# Mutational analysis of a minibinder designed against taurine dioxygenase

The target was taurine dioxygenase.

Target sequence: MLYDDAGFIKEFTDAASDSFSQFAERYEKYLLERNETEFRKAGHKIKPVALMIGVNEVVEEYEHAKKLLHNNEPDRKLRKSAEKIRNITEHVISELQDLQE

Starting binder sequence: SRIRENIEEMLERMRAMVEDPENGGAVDAFVADFAEALADLDDLEDVEDVIEEFLDVFESVAEHNGAESNEEAVEVLEERFEEVFERLQERLEQ

This is the structural model for those sequences.
């Protein structure tokens, strides 16, 4: 039974921060490589965490980027998506760290 | 903060699923939330990946909680998320 909310929140925010850090790195790498298989794996791994903390913007941009790949859009649009994700994840990680104070 | 509120709500939902496993209301609420969030998935393999990652994340966090009945709570939640998976699978086959 879970009964130490403060401890649970601390452990969750640590795990979520690690998940978002890995996601941002893999997102940019595999999107720019147009490696859809690995790109989808990265998106699948972040979705549960993003839903739990209510950061739907991450999921929305990931779904948009999948369409960019399927439509064979130019690299410029892929880089713009990767930059947007990097900015969002840096903000999310900062907020998660603030919760631990 | 908004993120803290979402985390606290998720903890309450998980506790409800553990404390009253024969009351389908907690499971129904979870299925509704995940179905809405996963509505854009059109591949059964994607649904399985998402559910497996959710269980892995939850199990990792629960193990560090140090709570009594931690292993039992994890087992119950795994059964509930398998039930969620089955309901989502049925929707994809339609």
């Amino acid at each position: 039974m879970l009964y130490d909310d403060a401890g649970f929140i601390k452990e969750f925010t640590d795990a979520a921060s690690d998940s978002f850090s890995q996601f941002a790195e893999r997102y940019e790498k595999y999107l720019l490589e147009r490696n859809e298989t690995e790109f989808r794996k990265a998106g699948h791994k972040i979705k549960p965490v993003a839903l739990m903390i209510g950061v739907n913007e991450v999921v929305e941009e990931y779904e948009h980027a999948k369409k960019l790949l399927h439509n064979n859009e130019p690299d410029r649009k892929l880089r713009k998506s990767a930059e947007k994700i990097r900015n969002i994840t840096e903000h999310v990680i900062s907020e998660l760290q603030d919760l631990q104070e | 903060s908004r993120i803290r509120e979402n985390i606290e709500e998720m903890l309450e939902r998980m506790r409800a699923m553990v404390e009253d496993p024969e009351n389908g209301g907690a499971v129904d609420a979870f299925v509704a939330d995940f179905a809405e969030a996963l509505a854009d998935l059109d591949d059964l393999e994607d649904v399985e990946d998402v559910i497996e990652e959710f269980l892995d994340v939850f199990e990792s966090v629960a193990e560090h909680n140090g709570a009594e009945s931690n292993e039992e709570a994890v087992e119950v939640l795994e059964e509930r998320f398998e039930e969620v998976f089955e309901r989502l699978q049925e929707r994809l086959e339609q």

All structures, and the effect of every sequence change, were computed predictions rather than measurements.

## Trial 1

Arg4Val/Asn65Phe replaced a binder arginine resting on target Leu99 and an asparagine grazing target Tyr3 and Phe8. After these mutations, predicted affinity was about the same, and the starting binder remained the parent sequence. In a shifted pose, Val4 still met target Leu99 and Phe65 lay against target Phe8.

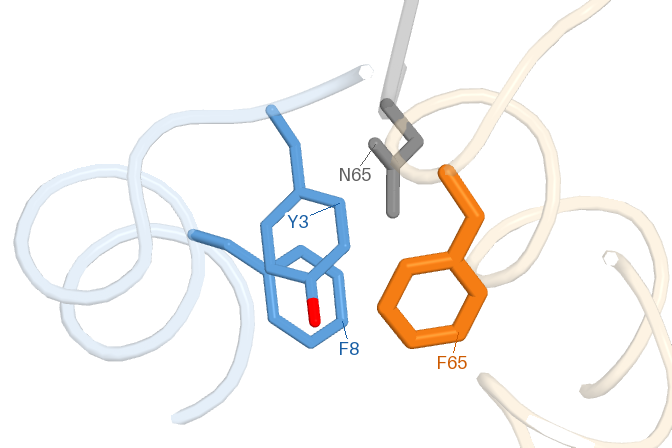
Asn65Phe near target Tyr3 and Phe8, with the superimposed old side chain gray, the new one orange and target residues blue. Dashes in these pictures mark polar contacts in a single prediction; the text follows the consensus of the predictions, so the two can differ.

## Trial 2

Glu8Gln/Phe58His altered two residues without steady target contacts. With this pair, predicted association seemed to deteriorate, and the parent sequence was kept. The binder could not be placed reliably, possibly because a polar histidine disturbed its own hydrophobic packing.

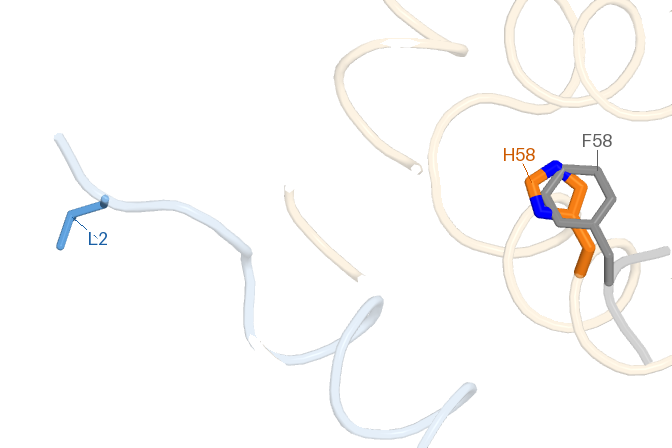
Phe58His with target Leu2.

## Trial 3

Arg4Phe/Ile7Trp changed the arginine on target Leu99 and an isoleucine against target Phe12 and Ile53. The variant was predicted to hold the target less firmly and was dropped. Its placement was uncertain; tryptophan may have been too bulky for the isoleucine's site.

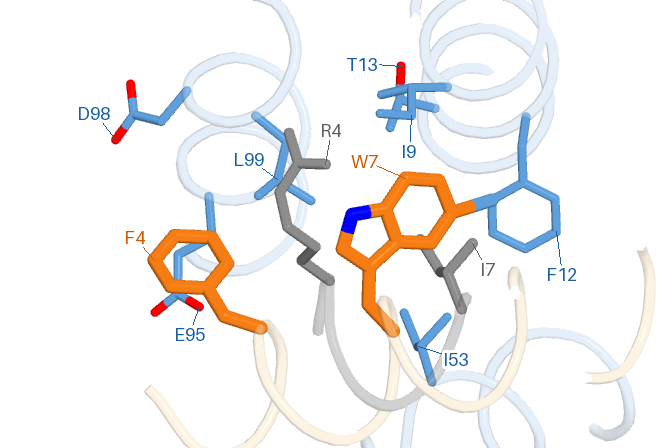
Arg4Phe/Ile7Trp with target Phe12, Ile53 and Leu99.

## Trial 4

Ala37Lys/Asn65Ala replaced an alanine touching target Leu51 and the asparagine near target Tyr3 and Phe8. The computed verdict was improved binding, and the variant became the parent sequence.

Both new residues made only glancing contacts, Lys37 with target Leu51 and Ala65 with target Leu2 and Tyr3. However, the binder moved: its Asp46 formed a salt bridge with target Lys47, and its Val57 and His64 reached target Met52 and Phe8, respectively, while its Phe34 left target Leu51. The benefit probably came from this repositioning, which could not be assigned to either mutation.

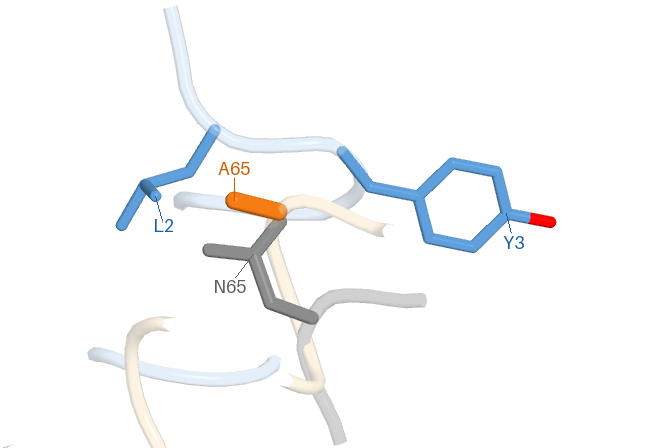
Asn65Ala, superimposed, with target Leu2 and Tyr3.

## Trial 5

Asp42Gln/Glu45Tyr removed a loop aspartate near the like-charged target Glu63 and a glutamate brushing target His44. Afterward, predicted affinity was lower, and neither mutation was kept. No dependable pose emerged, so contacts could not explain the loss.

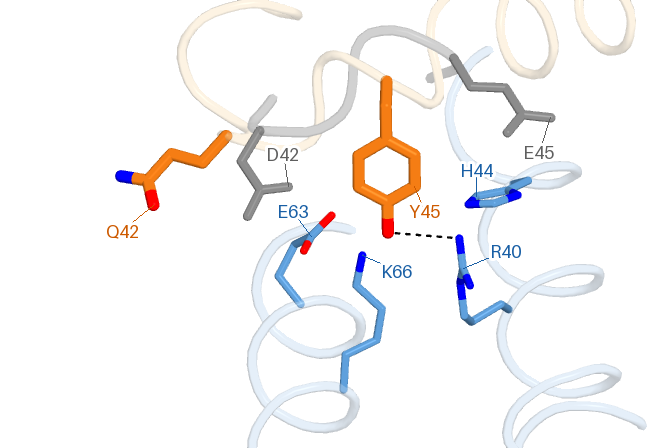
Asp42Gln/Glu45Tyr with target Arg40, His44, Glu63 and Lys66.

## Trial 6

Ile3Tyr/Val61Tyr enlarged an isoleucine against target Val55, Val92 and Glu95 and a valine against target Phe8. With both tyrosines, modelled association seemed to improve, giving a new parent sequence.

Tyr3 kept the old contacts, reached target Gly54 and His91, and hydrogen-bonded to target Glu57 and Glu95. Tyr61 stayed on target Phe8 and hydrogen-bonded to target Asp5. Either could have helped, since a ring bearing a hydroxyl suits hydrophobic surfaces bordered by acidic residues.

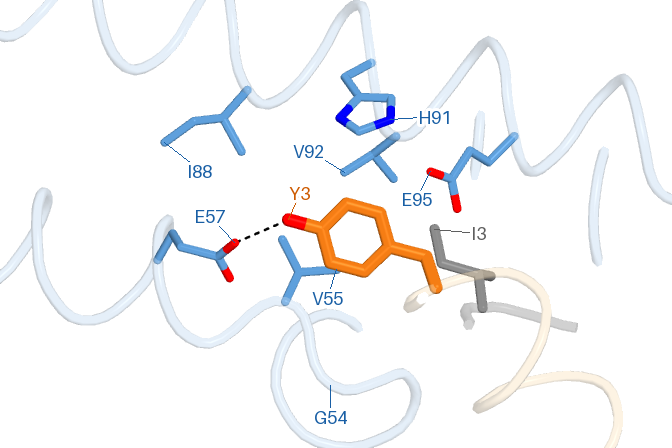
Ile3Tyr with target Val55, Glu57, His91, Val92 and Glu95.

## Trial 7

Asn6Asp/Glu53Pro changed an asparagine hydrogen-bonded to the backbone of target Ile53 and a glutamate lying on target Pro48. The binder was predicted to hold the target far less firmly, so the parent sequence stood. No reliable binding geometry was found. Proline may have disrupted the binder's third helix, and aspartate lacks asparagine's side-chain hydrogen-bond donor.

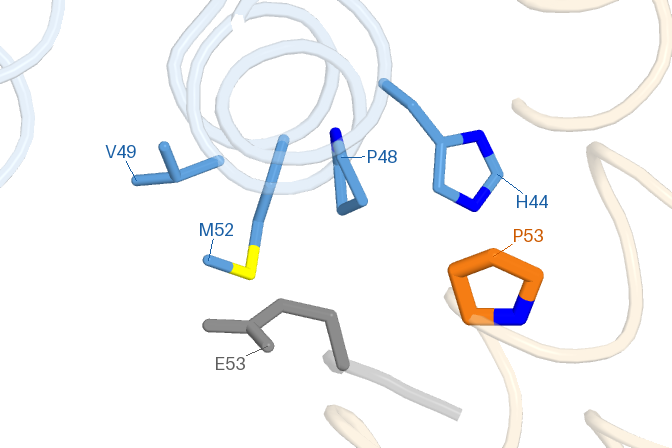
Glu53Pro, laid onto the earlier pose, with target Pro48 and Met52.

## Trial 8

Tyr3Ile/Leu11Ile reverted the tyrosine bonded to target Glu57 and Glu95 and reshaped a leucine touching target Phe8 and Ile9. The predicted verdict was improved binding, and this became the parent sequence.

Ile3 resumed its earlier contacts, and Ile11 kept the leucine's partners. Elsewhere, binder Ser60 gained a hydrogen bond to target Glu11, and binder His64 settled against target Asp4. The extra contacts of Tyr3 were thus dispensable, and the gain may have reflected better seating of the third helix.

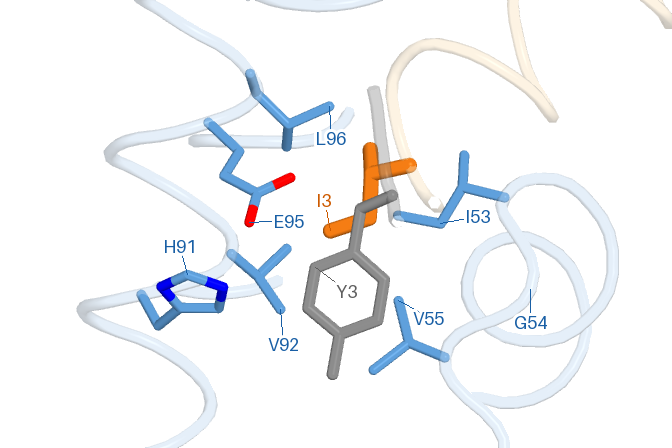
Tyr3Ile with target Val55, Val92 and Glu95.

## Trial 9

Ser1Thr/Leu41Lys altered two loop residues, a serine hydrogen-bonded to target Glu95 and a leucine covering target Leu51. After the change, computed affinity was lower, and the variant was discarded. Thr1 preserved the bond, whereas Lys41 had no lasting partner, suggesting that the lost hydrophobic contact mattered.

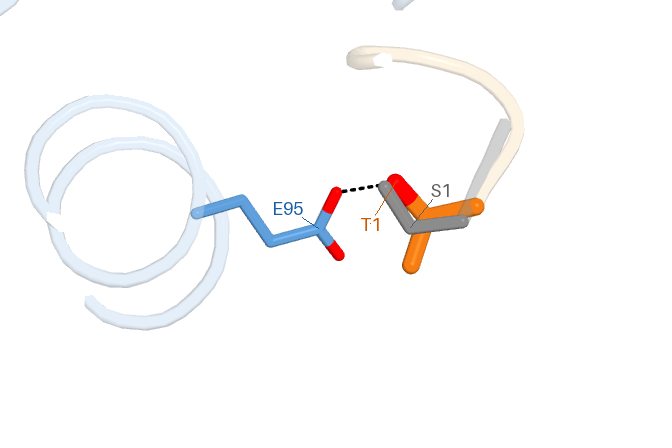
Ser1Thr with target Glu95.

## Trial 10

Val57Thr/His64Leu replaced a valine against target Phe8, Phe12 and Met52 and a histidine hydrogen-bonded to target Asp4 and Glu11. With these mutations, predicted association seemed to deteriorate sharply, and both were rejected. The binder shifted, leaving Thr57 on target Pro48 and Leu64 on target Glu11. Adding a hydroxyl to a hydrophobic patch and removing the histidine's hydrogen bonds were both plausible causes.

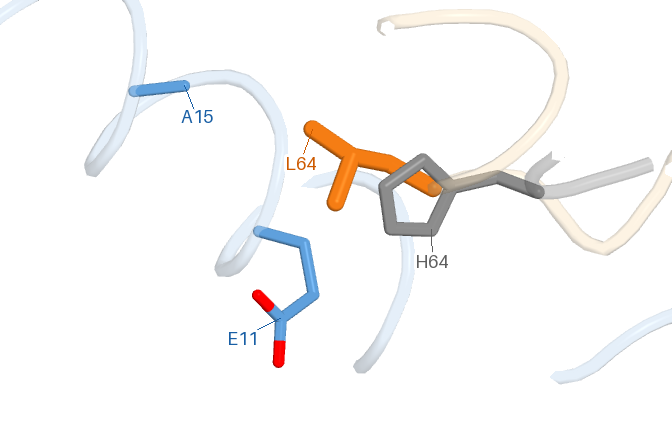
His64Leu, superimposed, with target Glu11 and Ala15.

## Trial 11

Arg4Ser/Ala65Leu changed the arginine, which touched target Leu99 and bonded to the target Asp98 backbone, and an alanine skimming the target's N-terminus. The binder was expected to hold the target about as firmly, and the parent sequence was retained. Ser4 still met target Leu99 and Leu65 reached target Tyr3, so the arginine's hydrogen bond appeared nonessential.

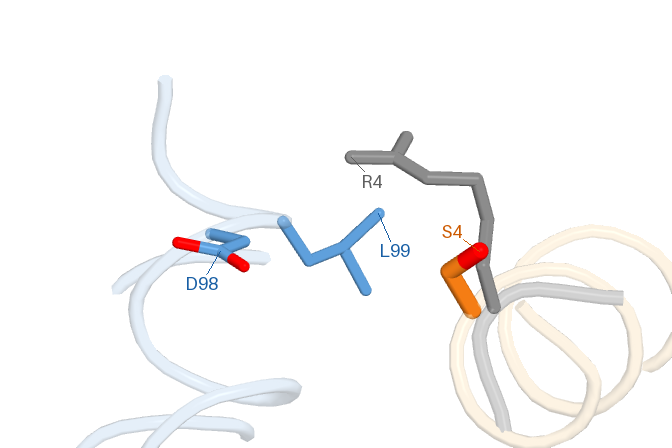
Arg4Ser with target Asp98 and Leu99.

## Trial 12

Ile7Tyr/Asp43Phe replaced the isoleucine among target Phe12, Ile53 and Leu99 and a loop aspartate scarcely reaching target His44. The computed verdict was greatly reduced binding, and the pair was dropped. Tyr7 traded target Ile53 for Ile9, Phe43 only grazed target Lys66, and binder Tyr61 lost its bond to target Asp5. As in trial 3, a large ring at position 7 may have crowded the interface.

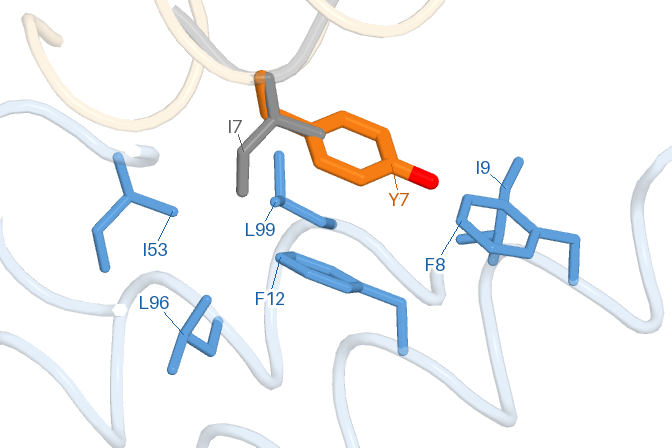
Ile7Tyr with target Ile9, Phe12, Ile53 and Leu99.

## Trial 13

Arg4Asn/Val57His altered the arginine at target Asp98 and Leu99 and the valine on target Phe8, Phe12 and Met52. After these mutations, predicted affinity was essentially the same, and the parent sequence stayed. Asn4 remained on target Leu99, and His57 kept all the valine's partners, suggesting that a partly polar ring could also cover this patch.

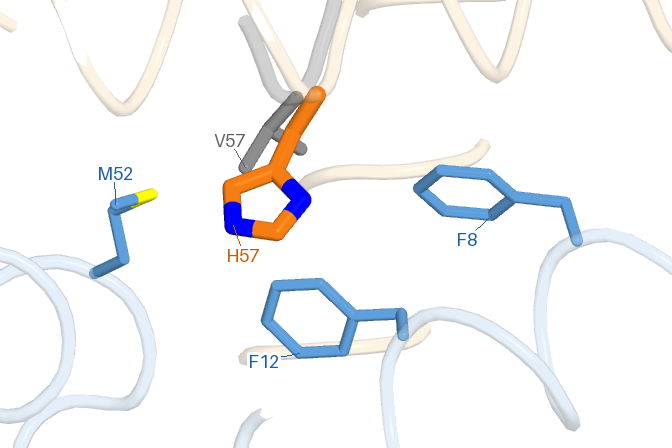
Val57His with target Phe8, Phe12 and Met52.

## Trial 14

Arg2Phe/Asn6Ala replaced an arginine salt-bridged to target Glu57 and the asparagine bonded to the target Ile53 backbone. With this pair, modelled association seemed to hold, and the parent sequence was unchanged. Phe2 rested on target Gly54 and Ala6 on target Ile53, so the lost polar interactions were apparently replaceable.

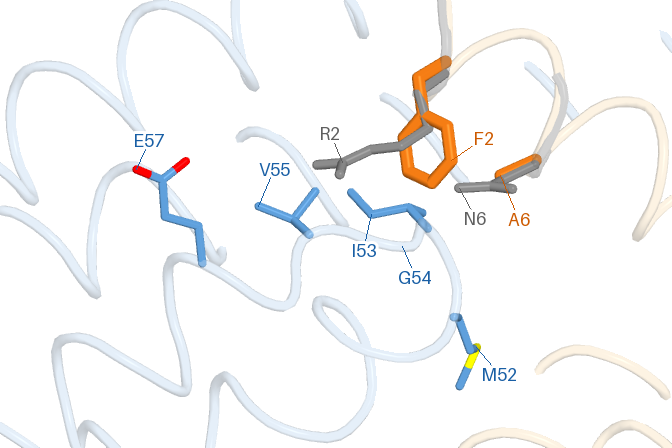
Arg2Phe/Asn6Ala with target Ile53, Gly54 and Glu57.

## Trial 15

Asp46Glu/Tyr61Leu changed an aspartate bonded to target His44 and Lys47 and the tyrosine at target Asp5 and Phe8. The variant was predicted to hold the target much less firmly and was set aside. Glu46 kept the salt bridge to target Lys47 but approached target Glu63, while Leu61 touched target Phe8 and Phe12 without bonding to Asp5. Charge repulsion, the missing hydroxyl or both may have been responsible.

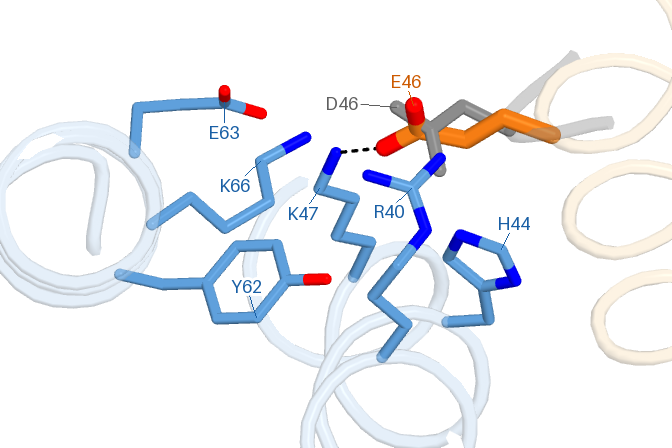
Asp46Glu, superimposed, with target His44, Lys47 and Glu63.

## Trial 16

Arg2Trp/Asp46Arg replaced the salt-bridge partners of target Glu57 and Lys47, respectively. The predicted verdict was much weaker binding, and neither mutation advanced. Both bridges vanished, with Trp2 lying on target Gly54 and Val55 and Arg46 on target His44. Because position 2 had accepted an aromatic residue in trial 14, the charge reversal beside target Lys47 was the likelier cause.

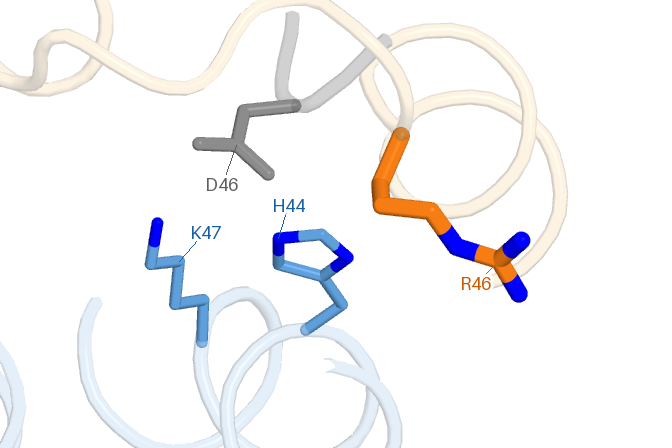
Asp46Arg with target His44 and Lys47.

## Trial 17

Glu19Lys/Glu53Lys reversed two charges, one faintly touching target Tyr3 and the other against target Pro48 and Met52. Afterward, computed affinity was about the same, and the parent sequence was kept. Lys19 had no consistent partner, while Lys53 preserved the glutamate's contacts, which probably depended on the side chain's carbon stem rather than its charge.

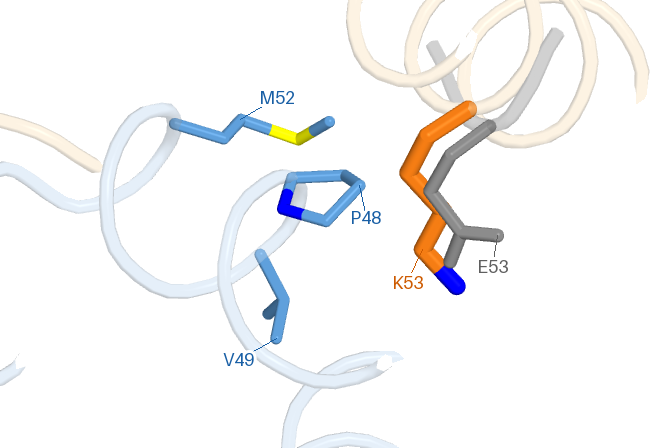
Glu53Lys with target Pro48, Val49 and Met52.

## Trial 18

Glu53Lys/Val57Pro again changed the glutamate on target Pro48 and Met52, now alongside the valine on target Phe8, Phe12 and Met52. With this combination, predicted association seemed to deteriorate severely, and it was rejected. Pro57 kept the valine's partners, but the binder moved, Lys53 disengaged, and binder Leu41 left target Leu51. Since Lys53 was tolerated in trial 17, helix distortion by proline was the probable explanation.

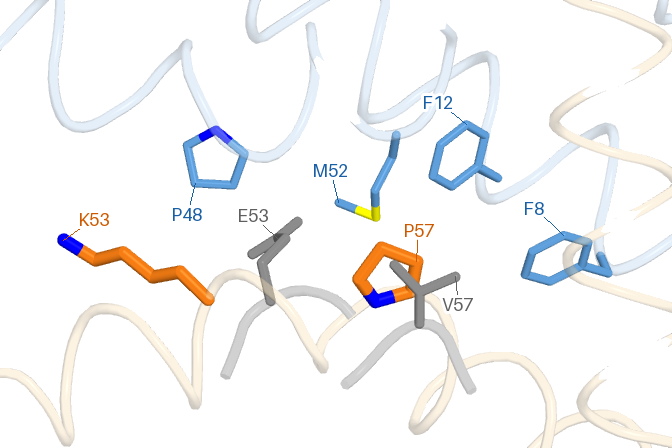
Glu53Lys/Val57Pro with target Phe8, Phe12, Pro48 and Met52.

## Trial 19

Met14Val/Glu45Leu replaced a methionine against target Phe8 and a glutamate lacking stable target contact. The binder was predicted to hold the target far less firmly, and the parent sequence stood. In an altered pose, Val14 hardly reached target Phe8, binder Val57 lost that residue, and Leu45 remained unengaged. Valine may have been too short, although an effect of Leu45 could not be excluded.

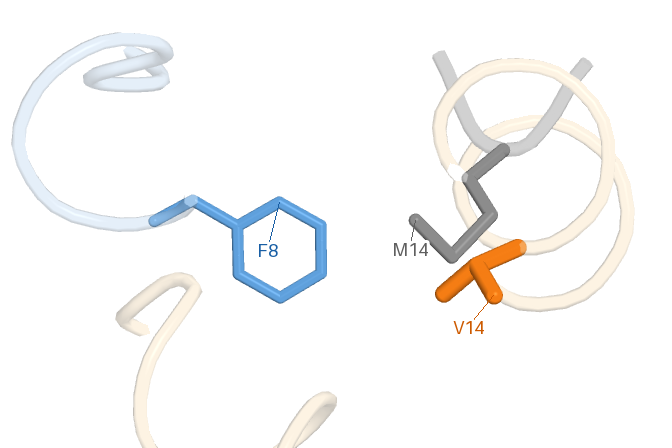
Met14Val with target Phe8.

## Final design and target preferences

The best design arose in trial 8 and carried Leu11Ile/Ala37Lys/Val61Tyr/Asn65Ala. Its predicted binding was far better than that of the starting binder, and its interface was modelled confidently.

Final binder sequence: SRIRENIEEMIERMRAMVEDPENGGAVDAFVADFAEKLADLDDLEDVEDVIEEFLDVFESYAEHAGAESNEEAVEVLEERFEEVFERLQERLEQ

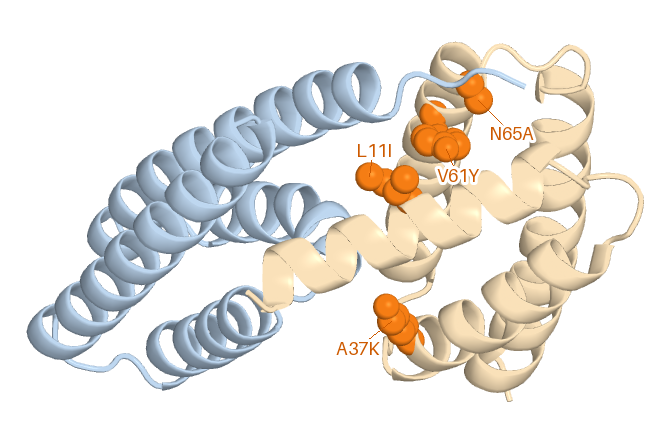
The final complex, with the target pale blue, the binder pale orange and side chains differing from the start as orange spheres.

The predictions favored hydrophobic coverage of target Phe8, Phe12, Met52 and Ile53 by binder Ile7, Met10, Ile11, Met14 and Val57, flanked by binder Ile3 on target Val55 and Val92 and binder Leu41 on target Leu51. Around this core, they favored a short acidic side chain at position 46 for target His44 and Lys47, tyrosine at 61 for target Asp5 and Phe8, and histidine at 64 for target Asp4 and Glu11. Binder positions 2, 4, 6 and 65 accepted some substitutions, as did 53 (lysine) and 57 (histidine).

Although paired mutations left individual effects uncertain, the predictions argued against proline in the third helix, large aromatics at binder position 7, a short side chain at 14, lysine at 41, a longer or positive residue at 46, and loss of hydrogen bonding at 61 or 64.